Designing a minibinder against a transthyretin/hydroxyisourate hydrolase domain

A protein surface that mixes small hydrophobic patches with charged and polar groups poses a double problem: a binder must cover the nonpolar atoms while replacing the hydrogen bonds that polar atoms made with water. Such a site, formed by a short helix, a strand and nearby loops, was the subject here. The target was a transthyretin/hydroxyisourate hydrolase domain-containing protein from Streptosporangiaceae, and the binder was a helical protein of 82 residues.

Target sequence: MGIAIQALDGVYGRPAAGVRTRVERMKADRWGDGLQGETDRNGGVLTWRAVEFDAGLYRIVLETDSYFAGLGHYAAYPEVTVVFRIQRPSDTYSLQITLSPYSHSASFSSVE

Starting binder: NELEKFKKEIEELFEKLKKKGKDPKLIDEIKKKADEYAKGSKQIKKLAKIVKNIIKLVKEEDDIDIEEVLKEIINAFEQLSQ

Predicted complex (target, then binder):
Amino acid sequence: MGIAIQALDGVYGRPAAGVRTRVERMKADRWGDGLQGETDRNGGVLTWRAVEFDAGLYRIVLETDSYFAGLGHYAAYPEVTVVFRIQRPSDTYSLQITLSPYSHSASFSSVE
Amino acid sequence: NELEKFKKEIEELFEKLKKKGKDPKLIDEIKKKADEYAKGSKQIKKLAKIVKNIIKLVKEEDDIDIEEVLKEIINAFEQLSQ
């Protein structure tokens, strides 16, 4: 169960620590019922690994503007959003995101 | 209130865990404390489940930073008590 996020800094080739982020669930055509976090030294949010997320449509938003501004970079993306589905609440979900000022990439997986 | 009592007891146990490391007796004590509170209100049951899941991660993973665990526990209590 849970979501294991790993944010990587594509400029310096290391975990992107200190990125404000949130996970939200789609309800009644609106995003709500979210958890807020900040990426730790490994680029993850530990408590999201400890929560069982109901089946549904979700988004994770990373607030990249403040992160890159703090490193002296202008970022083309003020935030990065990844939308995904959770089908089985008991599965372990992983999201790896590499962040750069003018690009990003994400991969999403699940394990029973 | 019961929520503040739970929060304080868990914080004290994780502070001990931070100082002593992965002491099996402390890990078991944290799990037992969460089980005691799992009989409480729906809000307290949810927090108790999170505490149990976190202590399971602490037990199973060699490279977990216990200081970050304590920070995340406090954040969970703040976010989920509102």
């Amino acid at each position: 169960m849970g979501i294991a996020i790993q944010a990587l800094d594509g400029v310096y080739g290391r975990p992107a620590a200190g990125v404000r982020t949130r996970v939200e669930r789609m309800k009644a055509d609106r995003w709500g019922d979210g958890l807020q976090g900040e990426t730790d030294r490994n680029g993850g949010v530990l408590t999201w690994r400890a929560v069982e997320f109901d089946a549904g449509l979700y988004r994770i938003v990373l607030e990249t503007d403040s992160y890159f501004a703090g490193l002296g970079h202008y970022a083309a993306y003020p935030e990065v959003t990844v939308v995904f589905r959770i089908q089985r609440p008991s599965d372990t979900y992983s999201l790896q995101i590499t962040l750069s000022p003018y690009s990003h990439s994400a991969s999403f997986s699940s394990v029973e | 209130n019961e929520l503040e009592k739970f929060k304080k007891e868990i914080e004290e146990l994780f502070e001990k865990l931070k100082k002593k490391g992965k002491d099996p007796k402390l890990i078991d004590e944290i799990k037992k404390k969460a089980d005691e509170y799992a009989k409480g209100s729906k809000q307290i049951k949810k927090l108790a489940k999170i505490v149990k899941n976190i202590i399971k991660l602490v037990k199973e993973e060699d490279d977990i930073d216990i200081e970050e665990v304590l920070k995340e526990i406090i954040n969970a209590f703040e976010q989920l008590s509102q």

Every structure and every effect on binding described here came from computation, not from experiment.

The starting binder met the site mainly through helix 3, helix 4 and the loop between them. Each step mutated the binder and compared the result with the baseline, meaning the best design up to that point.

Step 1. V69A shortened a helix 4 valine that had packed against target L46. The mutation was predicted to strengthen binding greatly, and it entered the baseline. Alanine only grazed the target leucine, but binder I64, in the preceding loop, now packed against it. The branched valine had probably crowded this spot, and a methyl group left room for a better fit.

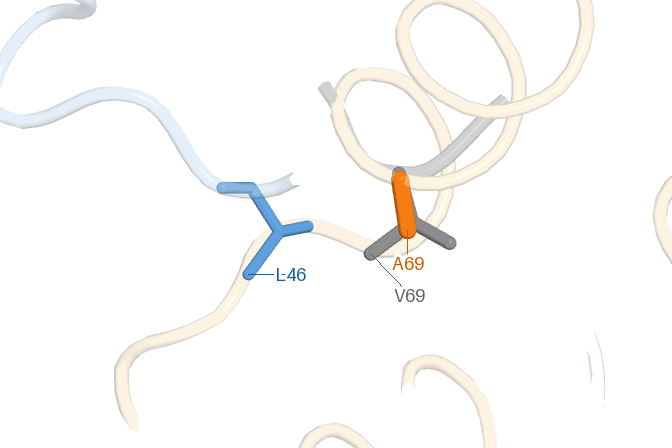
V69A beside target L46, with the old side chain in gray, the new one in orange and the target in blue. The close-ups each come from a single predicted structure, whose polar contacts are dashed; the text goes by what most predictions agree on, which may be fewer bonds.

Step 2. N1S changed the binder's first residue, which had no lasting contact with the target. Predicted binding stayed about the same, so the baseline stood. Serine was equally uninvolved, as might be expected of a polar swap at a free chain end.

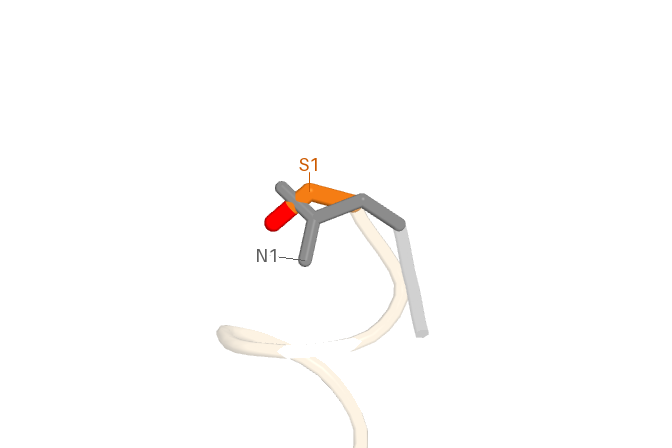
N1S, with no target residue near enough to draw.

Step 3. A38G removed a methyl group from helix 2, at a position outside the interface. This was predicted to leave binding essentially unchanged and was not kept. Glycine made no steady target contact either. It generally destabilizes helices, but no such cost was apparent in the binding prediction.

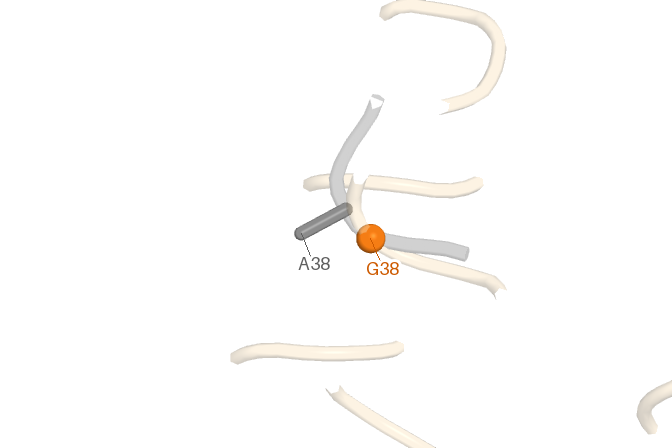
A38G, with no target residue within drawing range.

Step 4. E61Y+K71Q+E72Q removed three charges. Binder E61 had formed a salt bridge with target R49, and K71 had no steady partner. Binder E72 had packed against target L46 and T47, hydrogen bonding to both the backbone and side chain of T47. The trio was predicted to weaken binding severely and was discarded. The variant could not be placed reliably on the target, so its contacts were unknown. Losing two interface carboxylates was a plausible cause, though their effects could not be separated.

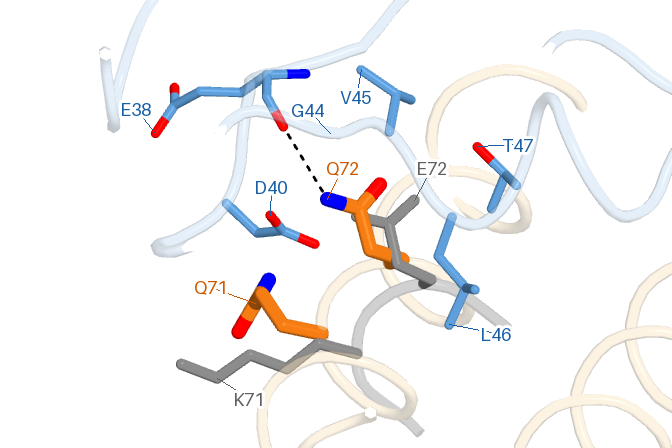
E72Q and K71Q, shown with target D40, V45, L46 and T47.

Step 5. K7M replaced a helix 1 lysine that lay outside the interface. It was predicted to diminish binding, and lysine stayed. Methionine made no steady target contact either, so the contacts did not explain the loss.

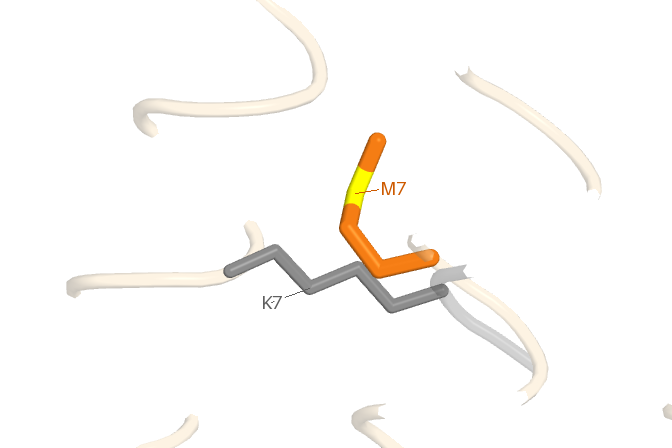
K7M, with no target residue close enough to appear.

Step 6. D65E+A69F+E72L altered binder D65, salt-bridged to target R41; binder A69, grazing target L46; and binder E72, hydrogen bonded to target T47. A large weakening of binding was predicted, and the baseline held. The binder shifted on the target. F69 and L72 both packed against target L46, and binder K49 gained a salt bridge to target E52, but E65 found no partner and L72 lacked the glutamate's hydrogen bonds. Binder I50 and Q79 also lost hold of target V51 and Q36, respectively. Added hydrophobic bulk apparently could not repay these losses.

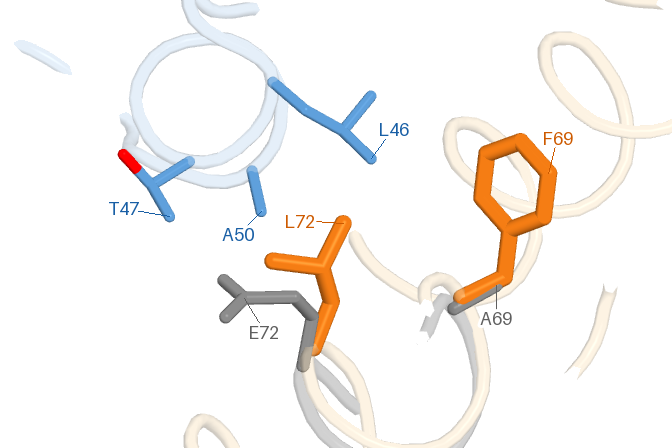
E72L and A69F near target L46, T47 and A50, with the old binder superimposed on the new pose.

Step 7. L3I+S41T+A76L combined two changes outside the interface with one in helix 4, where alanine had only brushed target T47. Together they were predicted to boost binding, and all three joined the baseline. Binder L76 packed against T47, while I3 and T41 remained uninvolved. Binder E68 gained a hydrogen bond to the backbone of target R41. Binder E72 traded packing on target T47 for packing on V45 and came close to the like charge of D40. Leucine covering the threonine's methyl group was a likely benefit, but it was not tested alone.

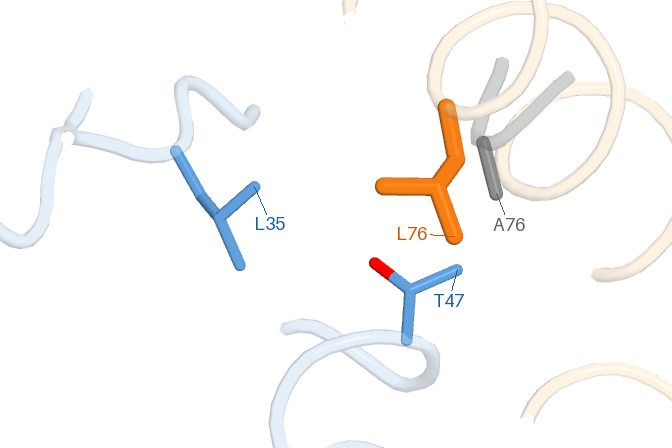
A76L beside target L35 and T47.

Step 8. E68D+I73L made two conservative changes in helix 4. Binder E68, near target D40, had engaged target R41 through a salt bridge, packing and a backbone hydrogen bond, while binder I73 had skimmed target T47. The pair had little predicted effect on binding and was not adopted. The shorter D68 kept only the salt bridge, and L73 still skimmed T47. Binder I50, I54 and L76 gained packing on target A50, L46 and L35, respectively, perhaps offsetting the lost contacts.

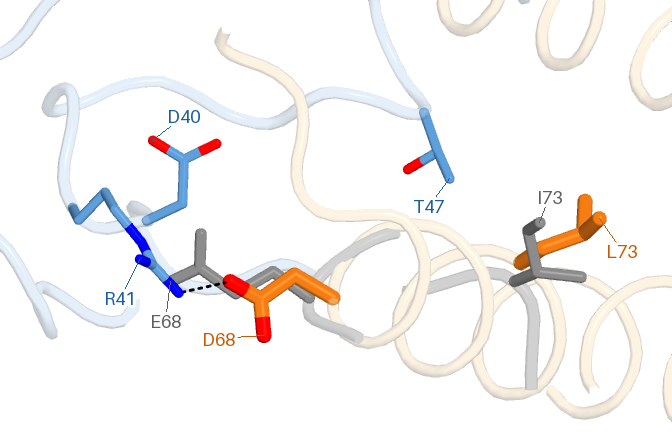
E68D and I73L with target D40, R41 and T47.

Step 9. E72Q+L76E moved a negative charge one turn along helix 4. Binder E72 had packed against target V45 and L46 and hydrogen bonded to the L46 and T47 backbone and the T47 side chain. Binder L76 had covered T47. The move was predicted to diminish binding sharply and was rejected. Q72 kept the backbone bonds but lost the side-chain bond and the V45 contact, E76 still lay against T47, and binder E68 let go of target R41. The polar network had probably loosened, and a carboxylate may have been a poor cover for the threonine.

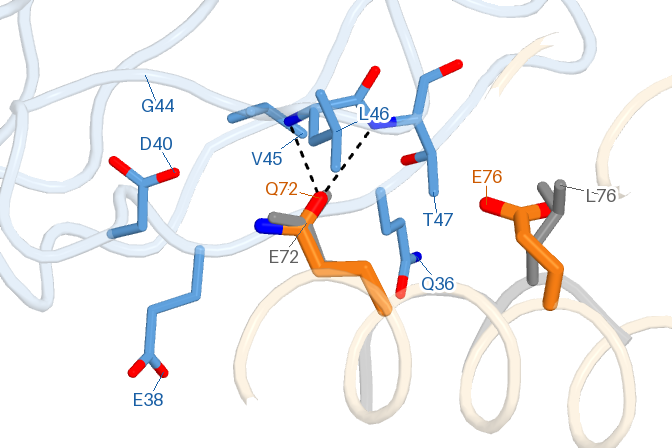
E72Q and L76E with target Q36, D40, V45, L46 and T47.

Step 10. I54V+L80F trimmed a helix 3 isoleucine packed against target T47 and A50 and enlarged a helix 4 leucine at the edge of target L35. The pair was predicted to strengthen binding and became part of the baseline. V54 made only light contact with target L46, T47 and A50, and F80 still only grazed L35. Relief of crowding was possible, but the contacts neither explained the gain nor showed which mutation supplied it.

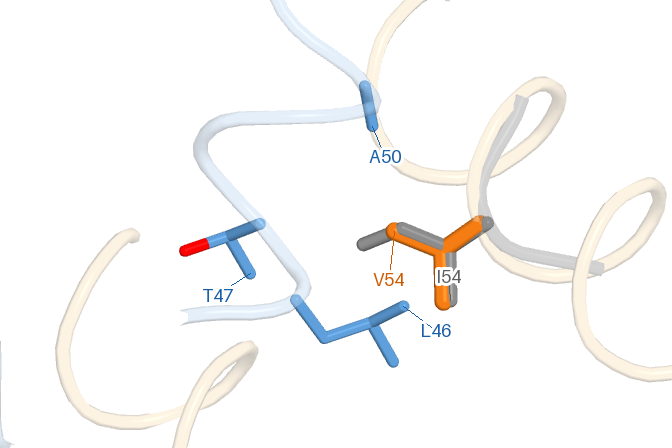
I54V facing target L46, T47 and A50.

Step 11. L57A cut back a helix 3 leucine that had rested against target R49. Binding was predicted to weaken, so leucine remained. Alanine lost the arginine and just reached target L46. Binder I50 and V54 gained packing, and binder D63 gained a backbone hydrogen bond with target N42, without making up the difference. Arginine has a nonpolar stem, which the leucine had probably covered to good effect.

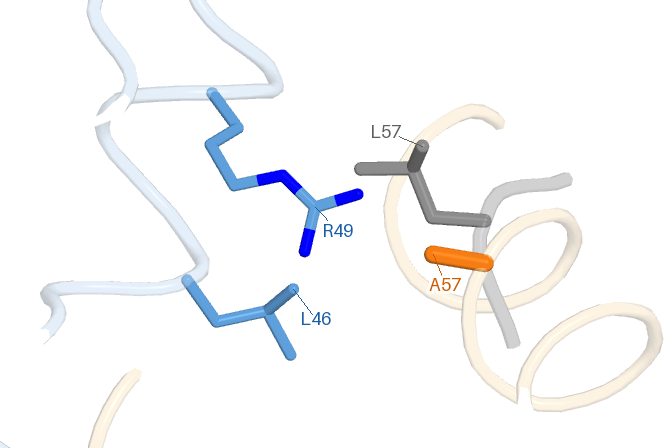
L57A with target L46 and R49.

Step 12. I73Q+L76P+Q79T changed three helix 4 residues. Binder I73 had skimmed target T47, L76 had packed against it, and Q79 had lain against target Q36 and hydrogen bonded to its backbone. The combination was predicted to weaken binding drastically and was dropped. No dependable bound arrangement emerged. Proline lacks the amide hydrogen that a helix needs, making it a natural suspect, although the other mutations may have contributed.

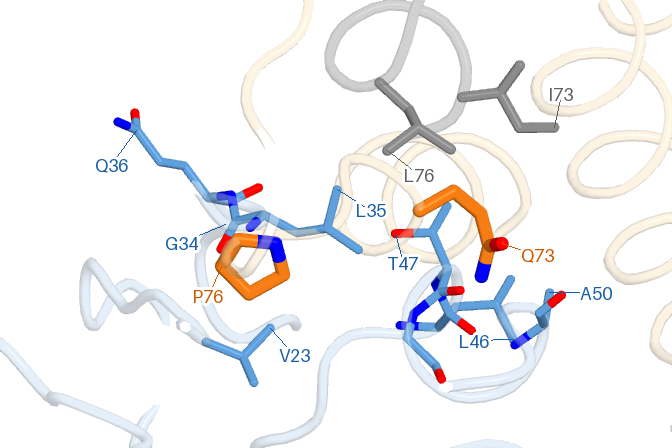
I73Q and L76P near target L35, Q36, L46 and T47, with the variant superimposed on the baseline's pose.

Step 13. L57Q put a polar side chain in place of the leucine lying against target R49. This was predicted to diminish binding greatly, and the baseline was retained. Glutamine still packed against R49 and even added a hydrogen bond to its backbone. Together with the alanine result, this suggested that the position needed nonpolar bulk: one hydrogen bond may not have paid for stripping water from an amide.

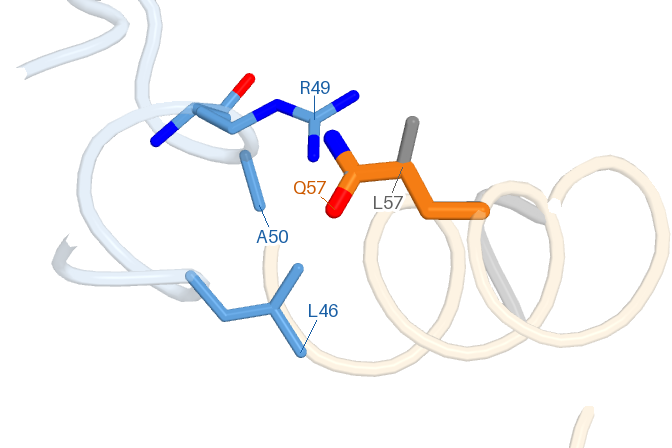
L57Q with target L46, R49 and A50.

Step 14. E68K+A69E+E72M rearranged the charges of helix 4. Binder E68 had held target R41, A69 had grazed target L46, and E72 had hydrogen bonded to target L46 and T47. Binding was predicted to weaken markedly, and none of the three was kept. K68 formed a salt bridge with target E38, E69 packed against L46 near the negative target D40, and M72 packed against target G37 and T47 without hydrogen bonding. Binder D63 replaced D65 as the partner of R41. The new polar contacts probably could not offset the old network's loss and an awkward charge at position 69.

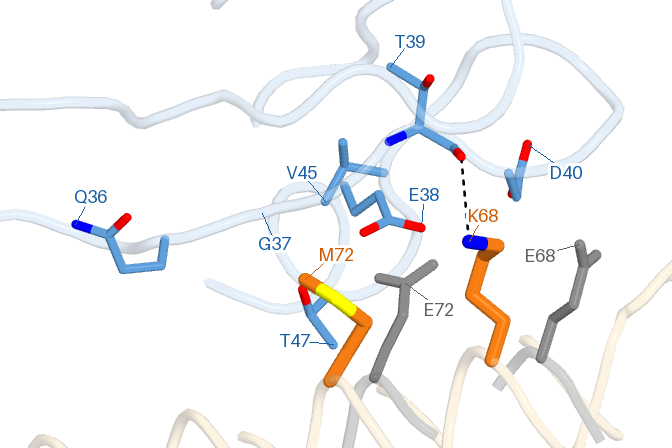
E72M and E68K with target G37, E38, T39, D40 and T47.

Step 15. V54F+E72Q+L76A enlarged the valine lightly touching target L46, T47 and A50, neutralized the glutamate bonded to target L46 and T47, and shortened the leucine covering T47. A steep fall in binding strength was predicted, leaving the baseline in place. F54 packed against all three of its target neighbors, but A76 hardly reached T47. As in step 9, Q72 lost the bond to the T47 side chain, and binder E68 lost its bonds to target R41. The recurrence pointed toward position 72 without isolating it.

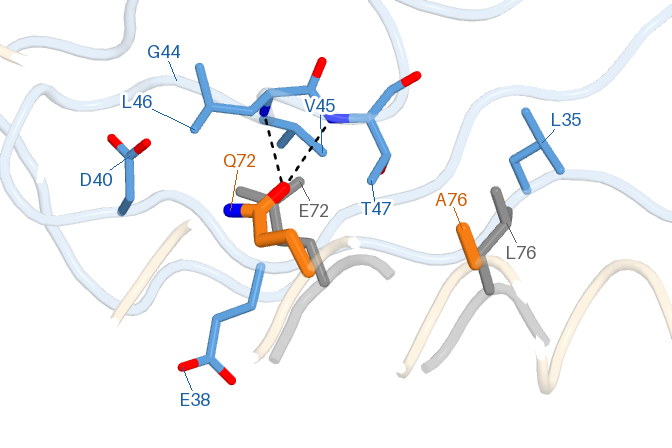
E72Q and L76A with target L35, D40, V45, L46 and T47.

Step 16. E72M+Q79S replaced the glutamate hydrogen bonded to target L46 and T47 and the glutamine hydrogen bonded to the backbone of target Q36. The pair was predicted to diminish binding heavily and was set aside. M72 packed against target D40, V45 and L46, and S79 against Q36, but neither preserved the hydrogen bonds. Binder E68 again lost its bonds to target R41. Packing alone seemed unable to replace these polar anchors.

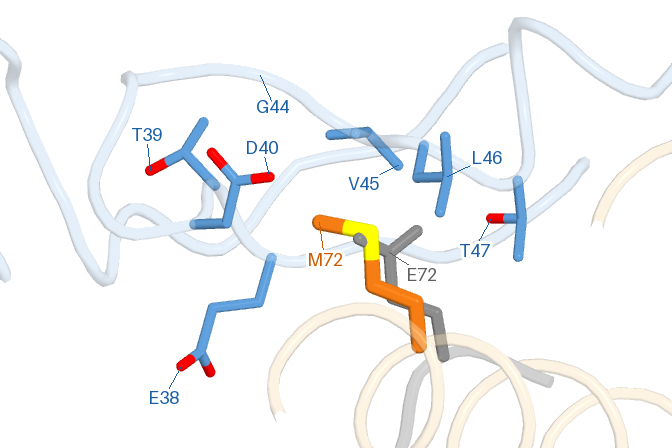
E72M with target D40, V45, L46 and T47.

Step 17. L76V shortened the helix 4 leucine packed against target T47. Predicted binding was about equal, and the baseline kept leucine. Valine also packed against T47, suggesting that either branched hydrophobic side chain could cover it.

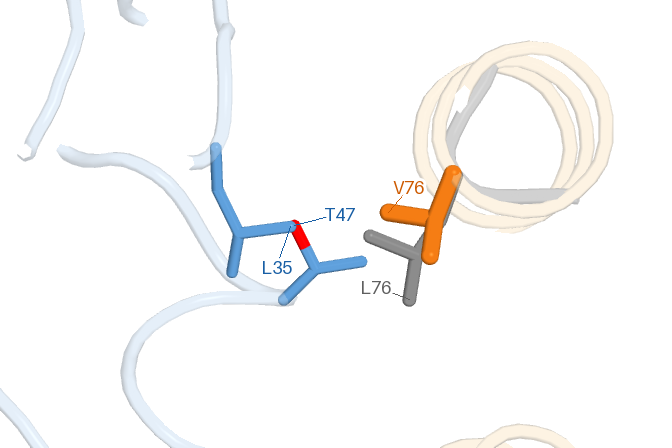
L76V beside target L35 and T47.

The best design overall was the baseline reached in step 10, carrying L3I+S41T+I54V+V69A+A76L+L80F. It was predicted to bind far more strongly than the starting binder, with a confidently modelled interface.

Final binder: NEIEKFKKEIEELFEKLKKKGKDPKLIDEIKKKADEYAKGTKQIKKLAKIVKNVIKLVKEEDDIDIEEALKEIINLFEQFSQ

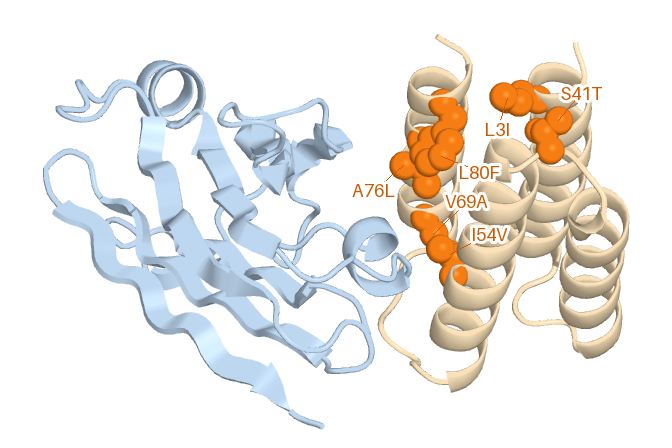
The final complex, with the target in pale blue, the binder in pale orange and the side chains that differ from the start as orange spheres.

For this target, the predictions favored fitted nonpolar contacts surrounded by polar anchors. On the binder, that meant a small residue at 69, leaving room for I64 against target L46; leucine at 57 against target R49; and leucine or valine at 76 against target T47. Binder K49, I50 and N53, never mutated, extended the interface to target E52, V51 and A50, respectively.

The favored anchors were binder E72, bonded to target L46 and T47; E61, paired with target R49; D65 and an acid at 68, paired with target R41; and Q79, bonded to the backbone of target Q36. These were changed only in combinations, so their individual worth remained uncertain, but every variant lacking E72 was predicted to bind far more weakly. The predictions argued against replacing that glutamate, making position 57 small or polar, crowding or charging position 69, and putting proline into helix 4.